# Designing a nanobody against a bacterial DUF559 domain-containing protein

Target: MKQIFNKTEYKTRRQTLRNNMTEPEKKLWQILRGKQMGVKFRRQHGIGHYIADFYCPELKIVIEVDGDSHKSAEAQTYDAIRTDFMASLGITTLRFTNDEVIHNIEGVHQQLTQYLPPLAPP

Starting nanobody (both chains numbered sequentially): QVQLQESGGGLVQAGGSLRLSCAASGSISSNYIMGWYRQAPGKEREFVAAILSSGFTKYADSVKGRFTISRDNAKNTVYLQMNSLKPEDTAVYYCAVADLSRRDWGYWGQGTQVTVSS

The structures and binding effects here are model predictions, and experiments might show something different.

## Asp99 to Glu and Ser101 to Trp

Would you expect these two CDR3 mutations to destabilise the complex?

Result: Yes, it is likely less stable than with the starting design, our baseline.

In the baseline, the backbone of Asp99 hydrogen-bonds to target Tyr78, and Ser101 rests against target Tyr10. The mutant cannot be placed reliably. Tryptophan may be too bulky here, but the two changes cannot be judged separately.

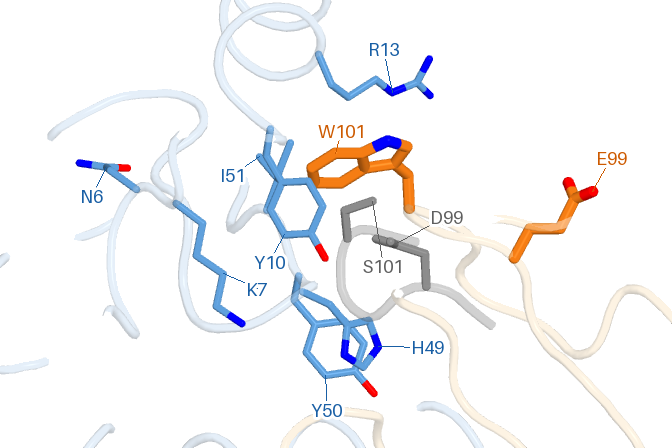
Ser101 to Trp and Asp99 to Glu near target Tyr10, Arg13 and Tyr50, with old side chains gray, new ones orange and target residues blue. Here and below, any dashes link polar atoms that lie close in one sampled model; the description keeps to bonds found in a majority of the models.

## Ser29 to His and Arg103 to Trp

How does this CDR1 and CDR3 variant compare with the baseline in predicted affinity?

Result: It falls far short.

Ser29 only grazes target Asn6. Arg103, despite positive neighbours, forms salt bridges with target Asp53, Glu64 and Asp66. Tryptophan cannot pair with those acids, which may explain the loss, though His29 is not cleared and no dependable pose emerges.

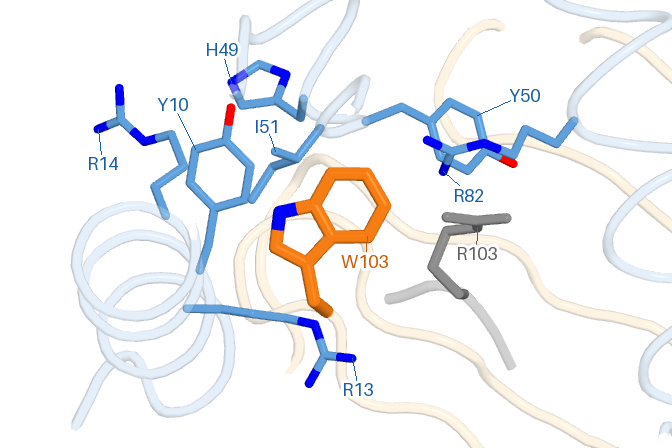
Arg103 to Trp, overlaid on the earlier pose, near target Arg13, Tyr50 and Arg82.

## Leu52 to Arg

How does this CDR2 mutation change binding?

Result: It is predicted to erode binding severely.

Leu52 lies against the rings of target Tyr50 and Phe85. The model finds no convincing arrangement with arginine, whose long, charged side chain probably suits this greasy patch poorly.

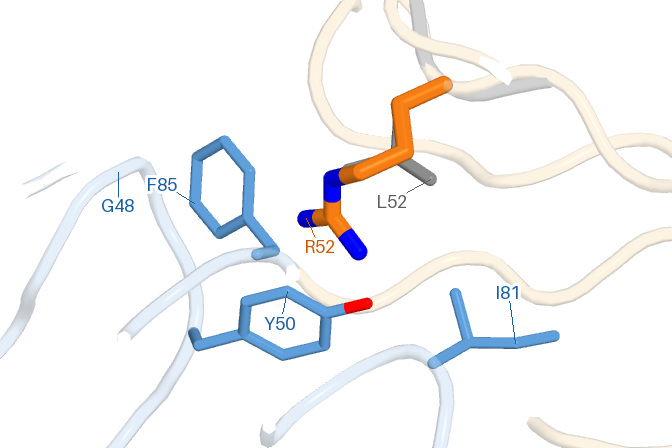
Leu52 to Arg, overlaid on the earlier pose, near target Tyr50, Ile81 and Phe85.

## Ser30 to Asp, Ile33 to Leu and Trp105 to Ser

Do these mutations in CDR1 and CDR3 leave binding intact?

Result: No, predicted binding is badly impaired.

Ser30 has no lasting contact, but Ile33 meets target Tyr78 and Ile81, and Trp105 covers target Glu74 and Tyr78. Removing the large ring and reshaping position 33 could both loosen the hold on this helix. The mutant's position is too uncertain to say more, and the starting design remains the baseline.

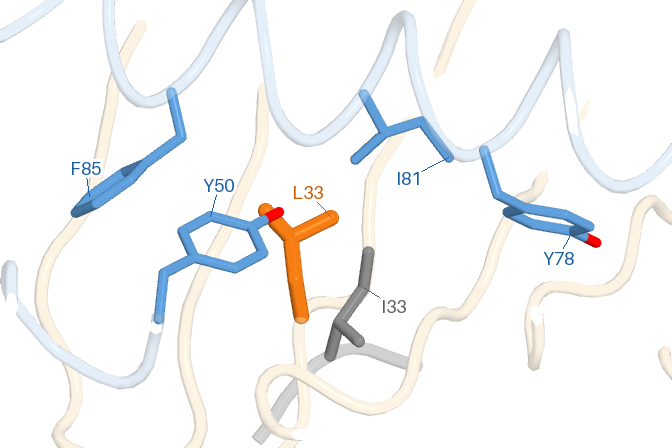
Ile33 to Leu near target Tyr50, Tyr78, Ile81 and Phe85.

## Ser29 to Asp and Tyr32 to Glu

Would you expect this CDR1 pair to destabilise the complex?

Result: No, the complex is likely stabilised, and this candidate becomes the baseline.

Tyr32 had no persistent partner, whereas Glu32 rests on target His49 and hydrogen-bonds to it, taking over from the binder's Asn31. Position 29 gives up its faint contact with target Asn6.

The nanobody also shifts. Its Ile33 reaches target Tyr50, its Ala50 meets target Ile81, and Trp105 replaces Tyr37 in bonding to the backbone of target Glu74. A carboxylate is a good partner for histidine, so Glu32 is a plausible contributor, but neither mutation is tested alone.

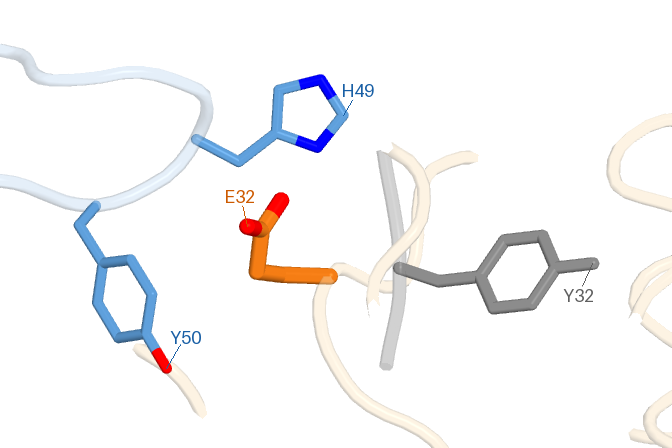
Tyr32 to Glu beside target His49 and Tyr50.

## Asp104 to Asn

How does this CDR3 variant compare with the baseline in predicted affinity?

Result: It matches the baseline closely and is not carried forward.

Both side chains sit against target Ala75. They have similar shapes, and alanine offers no charge to pair with, so the acid seems dispensable.

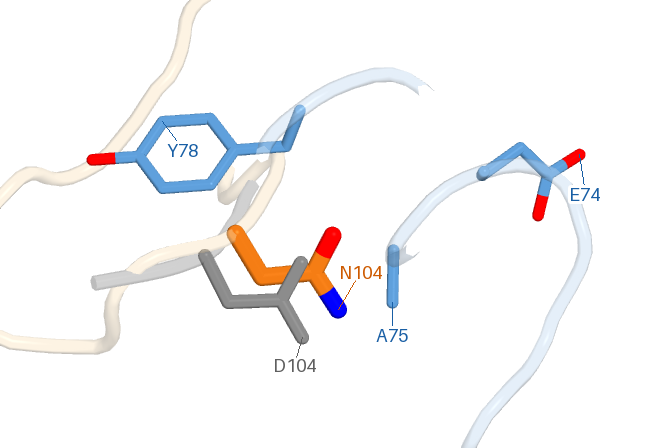
Asp104 to Asn near target Glu74, Ala75 and Tyr78.

## Ala98 to Gly, Asp99 to Glu and Ser101 to Asn

How do these three CDR3 mutations change binding?

Result: They are predicted to boost it, and all three enter the baseline.

Asp99 and Ser101 had no stable contacts in the previous baseline. Now the backbone of Glu99 bonds to target Tyr78, while Asn101 nestles against target Tyr50 and Ile51 and bonds to the latter's backbone. The backbones of binder Leu100 and Arg102 also hydrogen-bond to target Arg82.

In exchange, Gly98 only brushes target Tyr78, where alanine packed. Binder Ile33 leaves target Tyr50, and Trp105 loses its bond to target Glu74. Glycine may let the loop settle into these new polar contacts, but credit belongs to the set. Glu99 also appeared in the first candidate, so its company evidently matters.

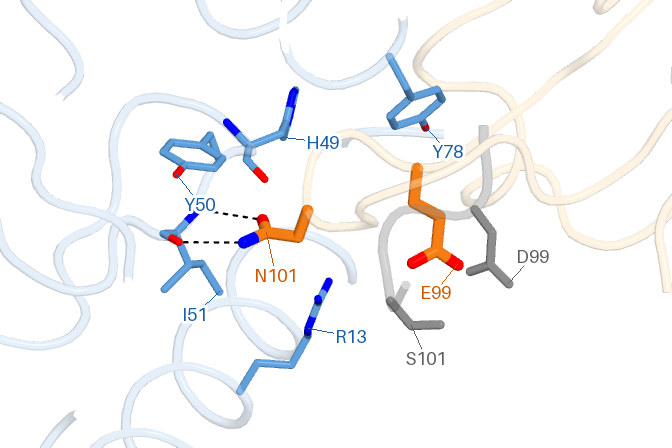
Ser101 to Asn and Asp99 to Glu, with the old binder overlaid on the new pose, near target Tyr50, Ile51 and Tyr78.

## Leu52 to Gly

Does this CDR2 mutation leave binding intact?

Result: No, it impairs predicted binding.

Leucine rests on target Phe85, and glycine has no side chain to do so. The nanobody moves, and although Trp105 regains its bond to target Glu74, other CDR3 contacts go: Glu99 with target Tyr78, Leu100 with target Arg82, and Asn101 with target Tyr50. Leu52 appears to help position the whole binder.

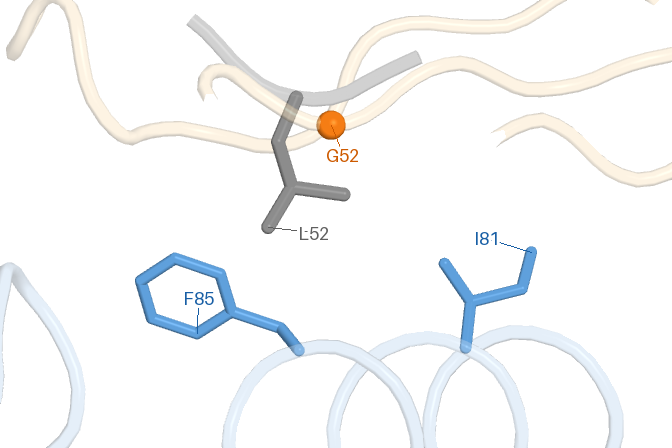
Leu52 to Gly near target Ile81 and Phe85.

## Arg102 to Asp

Would you expect this charge reversal in CDR3 to destabilise the complex?

Result: No, it likely stabilises the complex, and Asp102 joins the baseline.

Arg102 contributed a backbone hydrogen bond to target Arg82. Aspartate keeps it, adds a salt bridge with target Arg13 and packs against target Tyr78. As the pose adjusts, binder Asp29 also pairs with Arg13. In the starting design, Arg102 sat close to that same positive residue, so better charge matching is the likely explanation.

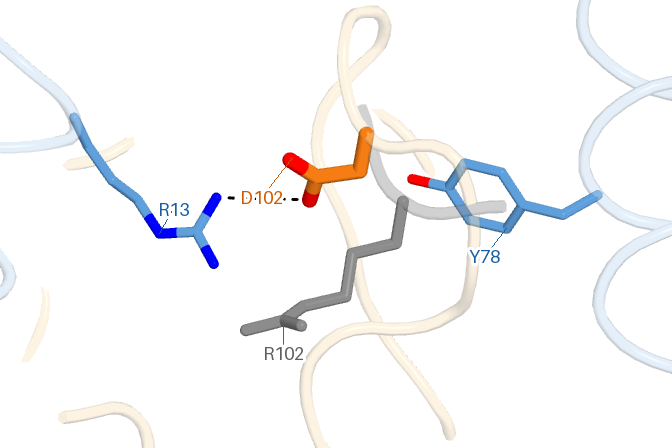
Arg102 to Asp near target Arg13 and Tyr78.

## Asp29 to Trp, Leu52 to Trp and Ser54 to Leu

How does this CDR1 and CDR2 variant compare with the baseline in predicted affinity?

Result: It falls well below the baseline.

Trp29 forfeits the salt bridge with target Arg13 and finds no replacement. Trp52 extends beyond target Phe85 to Met86 and Leu89, while position 54 trades a glancing contact with Phe85 for one with Leu89. In the altered pose, binder Leu100 leaves target Phe85 and Asp102 leaves target Tyr78. The added hydrophobic contact apparently cannot repay these losses.

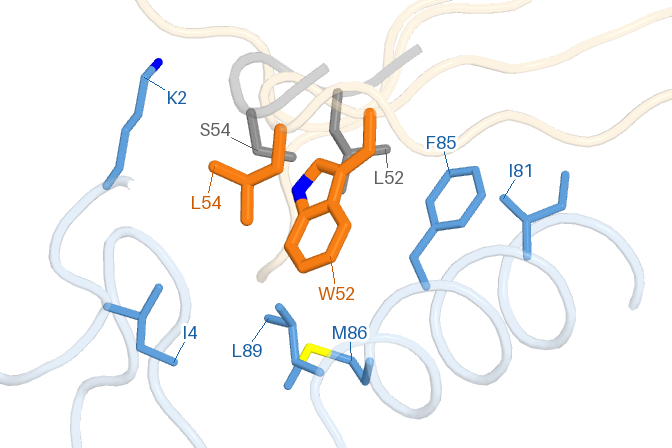
Leu52 to Trp and Ser54 to Leu near target Phe85, Met86 and Leu89.

## Gly98 to Ala, Asn101 to Ser and Trp105 to Tyr

How do these CDR3 mutations change binding?

Result: They are expected to erode it sharply.

Restoring Ala98 and Ser101 puts a methyl group back beside target Tyr78 and removes the asparagine that engages target Tyr50 and Ile51. Tyrosine also offers a smaller ring than Trp105, which spans target Glu74, Tyr78 and Ile81. Any of these could matter, and there is no trustworthy pose to distinguish them.

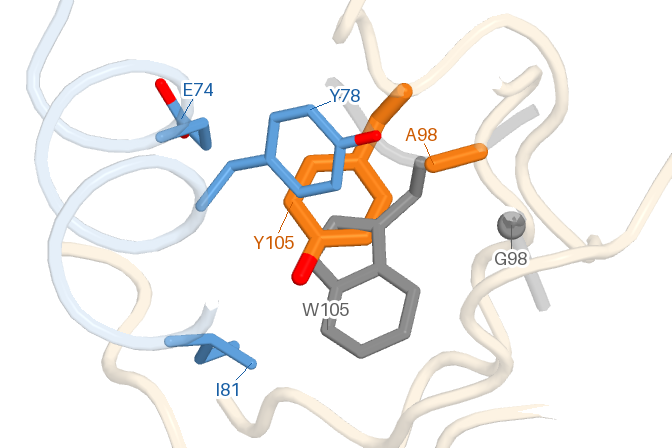
Trp105 to Tyr and Gly98 to Ala near target Glu74, Tyr78 and Ile81.

## Ile28 to Ser, Leu52 to Phe and Phe56 to Ile

Do these mutations in CDR1 and CDR2 leave binding intact?

Result: No, modelled binding is much weaker.

Ser28 loses isoleucine's contact with target Tyr10. Phe52 keeps target Phe85 and adds Ile81, but Ile56 merely skims target Ser88, where phenylalanine covered Asp84, Phe85 and Ser88. The binder shifts, and both Asp29 and Asp102 lose their salt bridges to target Arg13. Nonpolar replacements in CDR2 seem to need the right shape, though Ser28 may share the blame.

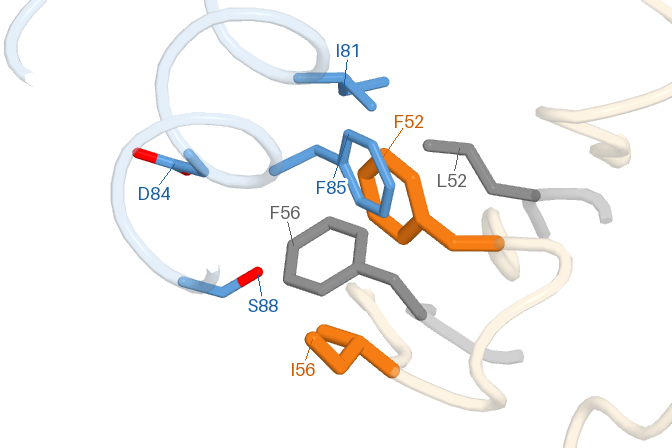
Phe56 to Ile and Leu52 to Phe near target Ile81, Asp84, Phe85 and Ser88.

## Gly26 to Phe and Tyr107 to Phe

Would you expect this CDR1 and CDR3 pair to destabilise the complex?

Result: Yes, the complex is likely destabilised.

Gly26 had no regular partner, and Phe26 gains only a light touch on target Lys7. Tyr107 leans on target Arg13, but Phe107 does not. Binder Asn31 reaches target His49 in the new pose, while Asp29 loses its salt bridge to target Arg13. The tyrosine hydroxyl may help organise this corner, although replacing a flexible glycine could also disturb CDR1.

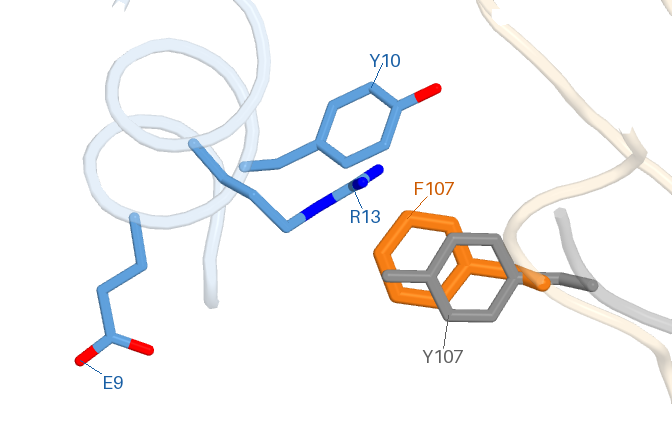
Tyr107 to Phe near target Glu9, Tyr10 and Arg13.

## Phe56 to Ser

How does this CDR2 variant compare with the baseline in predicted affinity?

Result: It trails by a wide margin.

Serine still touches target Phe85 but loses Asp84 and Ser88. The binder repositions, giving Asn101 a bond to the backbone of target His49 while breaking the salt bridges from Asp29 to target Arg13 and from Arg103 to target Asp53. This single mutation suggests that the ring's broad contact steadies distant parts of the interface.

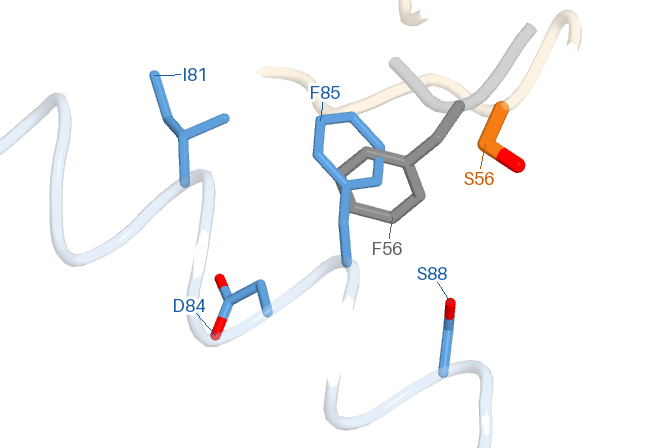
Phe56 to Ser near target Asp84, Phe85 and Ser88.

## Gly26 to Met, Gly98 to Tyr and Leu100 to Tyr

How do these mutations in CDR1 and CDR3 change binding?

Result: They are predicted to weaken it greatly.

Gly26 makes no sustained contact, Gly98 sits just beside target Tyr78, and Leu100 fits against target His49, Tyr50 and Phe85. Two new rings might crowd CDR3, but that remains a guess because the mutant has no well-defined placement.

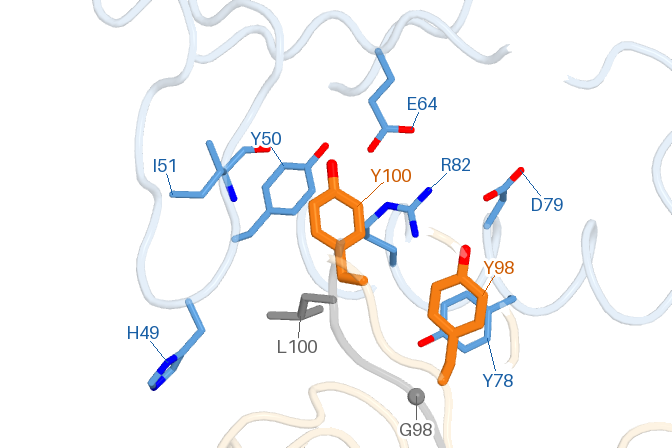
Leu100 to Tyr and Gly98 to Tyr, overlaid on the earlier pose, near target His49, Tyr50, Tyr78 and Arg82.

## Phe56 to Met and Gly98 to Asp

Do these mutations in CDR2 and CDR3 leave binding intact?

Result: No, predicted binding drops steeply.

Met56 preserves contact with target Asp84, Phe85 and Ser88, and Asp98 packs against target Tyr78 and hydrogen-bonds to it. The pose changes, bringing binder Glu32 onto target Tyr50 and Arg103 onto target Glu64 and Val65. However, binder Ala50 leaves target Ile81, and the backbone bonds from Glu99 to target Tyr78 and Leu100 to target Arg82 disappear. A side chain at 98 may distort the loop, but the contacts do not fully explain so large a drop.

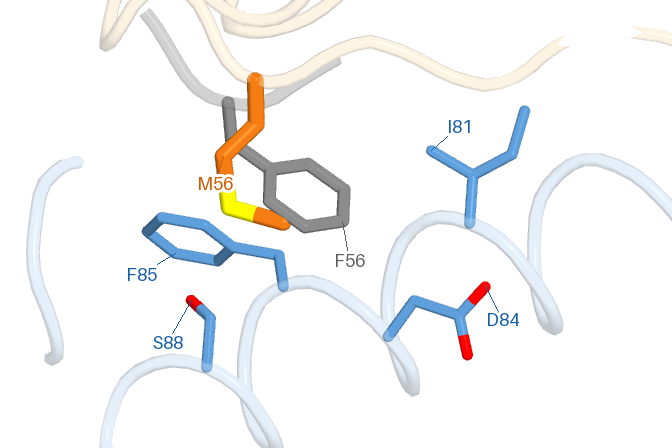
Phe56 to Met near target Ile81, Asp84, Phe85 and Ser88.

## The best design and what the target favors

The best design carries Ser29 to Asp, Tyr32 to Glu, Ala98 to Gly, Asp99 to Glu, Ser101 to Asn and Arg102 to Asp. It is predicted to bind far better than the start, with moderate confidence in the modelled interface.

Final nanobody: QVQLQESGGGLVQAGGSLRLSCAASGSIDSNEIMGWYRQAPGKEREFVAAILSSGFTKYADSVKGRFTISRDNAKNTVYLQMNSLKPEDTAVYYCAVGELNDRDWGYWGQGTQVTVSS

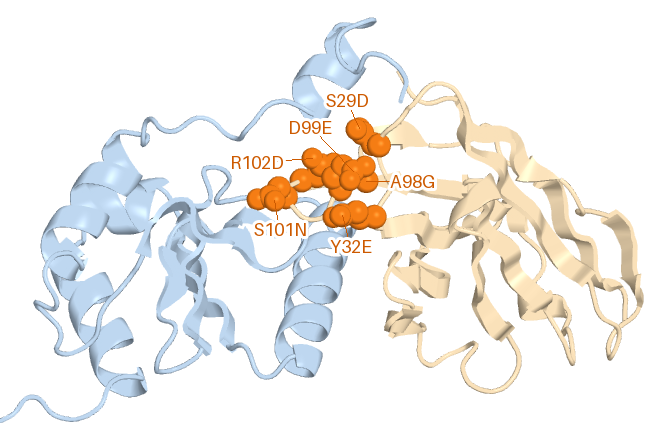
The final complex, with the target pale blue, the binder pale orange and the side chains that differ from the start as orange spheres.

The predictions favor well-fitted hydrophobic side chains along the target helix bearing Tyr78, Ile81 and Phe85. Single mutations support keeping binder Leu52 and Phe56. Ile33, Leu100 and Trp105 also sit here, though they were changed only in combinations. Framework residues complete this face, with Phe47 on target Thr77 and Ile81, Arg45 paired with target Glu74, and Lys58 with target Asp84.

They also favor local charge matching. Target Arg13 draws binder Asp29, Glu99 and Asp102, with the clearest evidence at 102, while neighbouring Arg103 supplies a positive charge for target Asp53 and Glu64. Binder Glu32 suits target His49, and Asn101 suits the backbone of target Ile51. Gly98 accompanies a CDR3 shape whose backbone bonds to target Tyr78 and Arg82, and binder position 104 accepts either Asp or Asn.

The predictions argue against arginine or glycine at binder position 52, a small side chain at 56, and combinations that add bulk at 98 or shrink Trp105. Extra contacts are a poor trade when they displace the CDR3 backbone or pull the binder's acids away from target Arg13.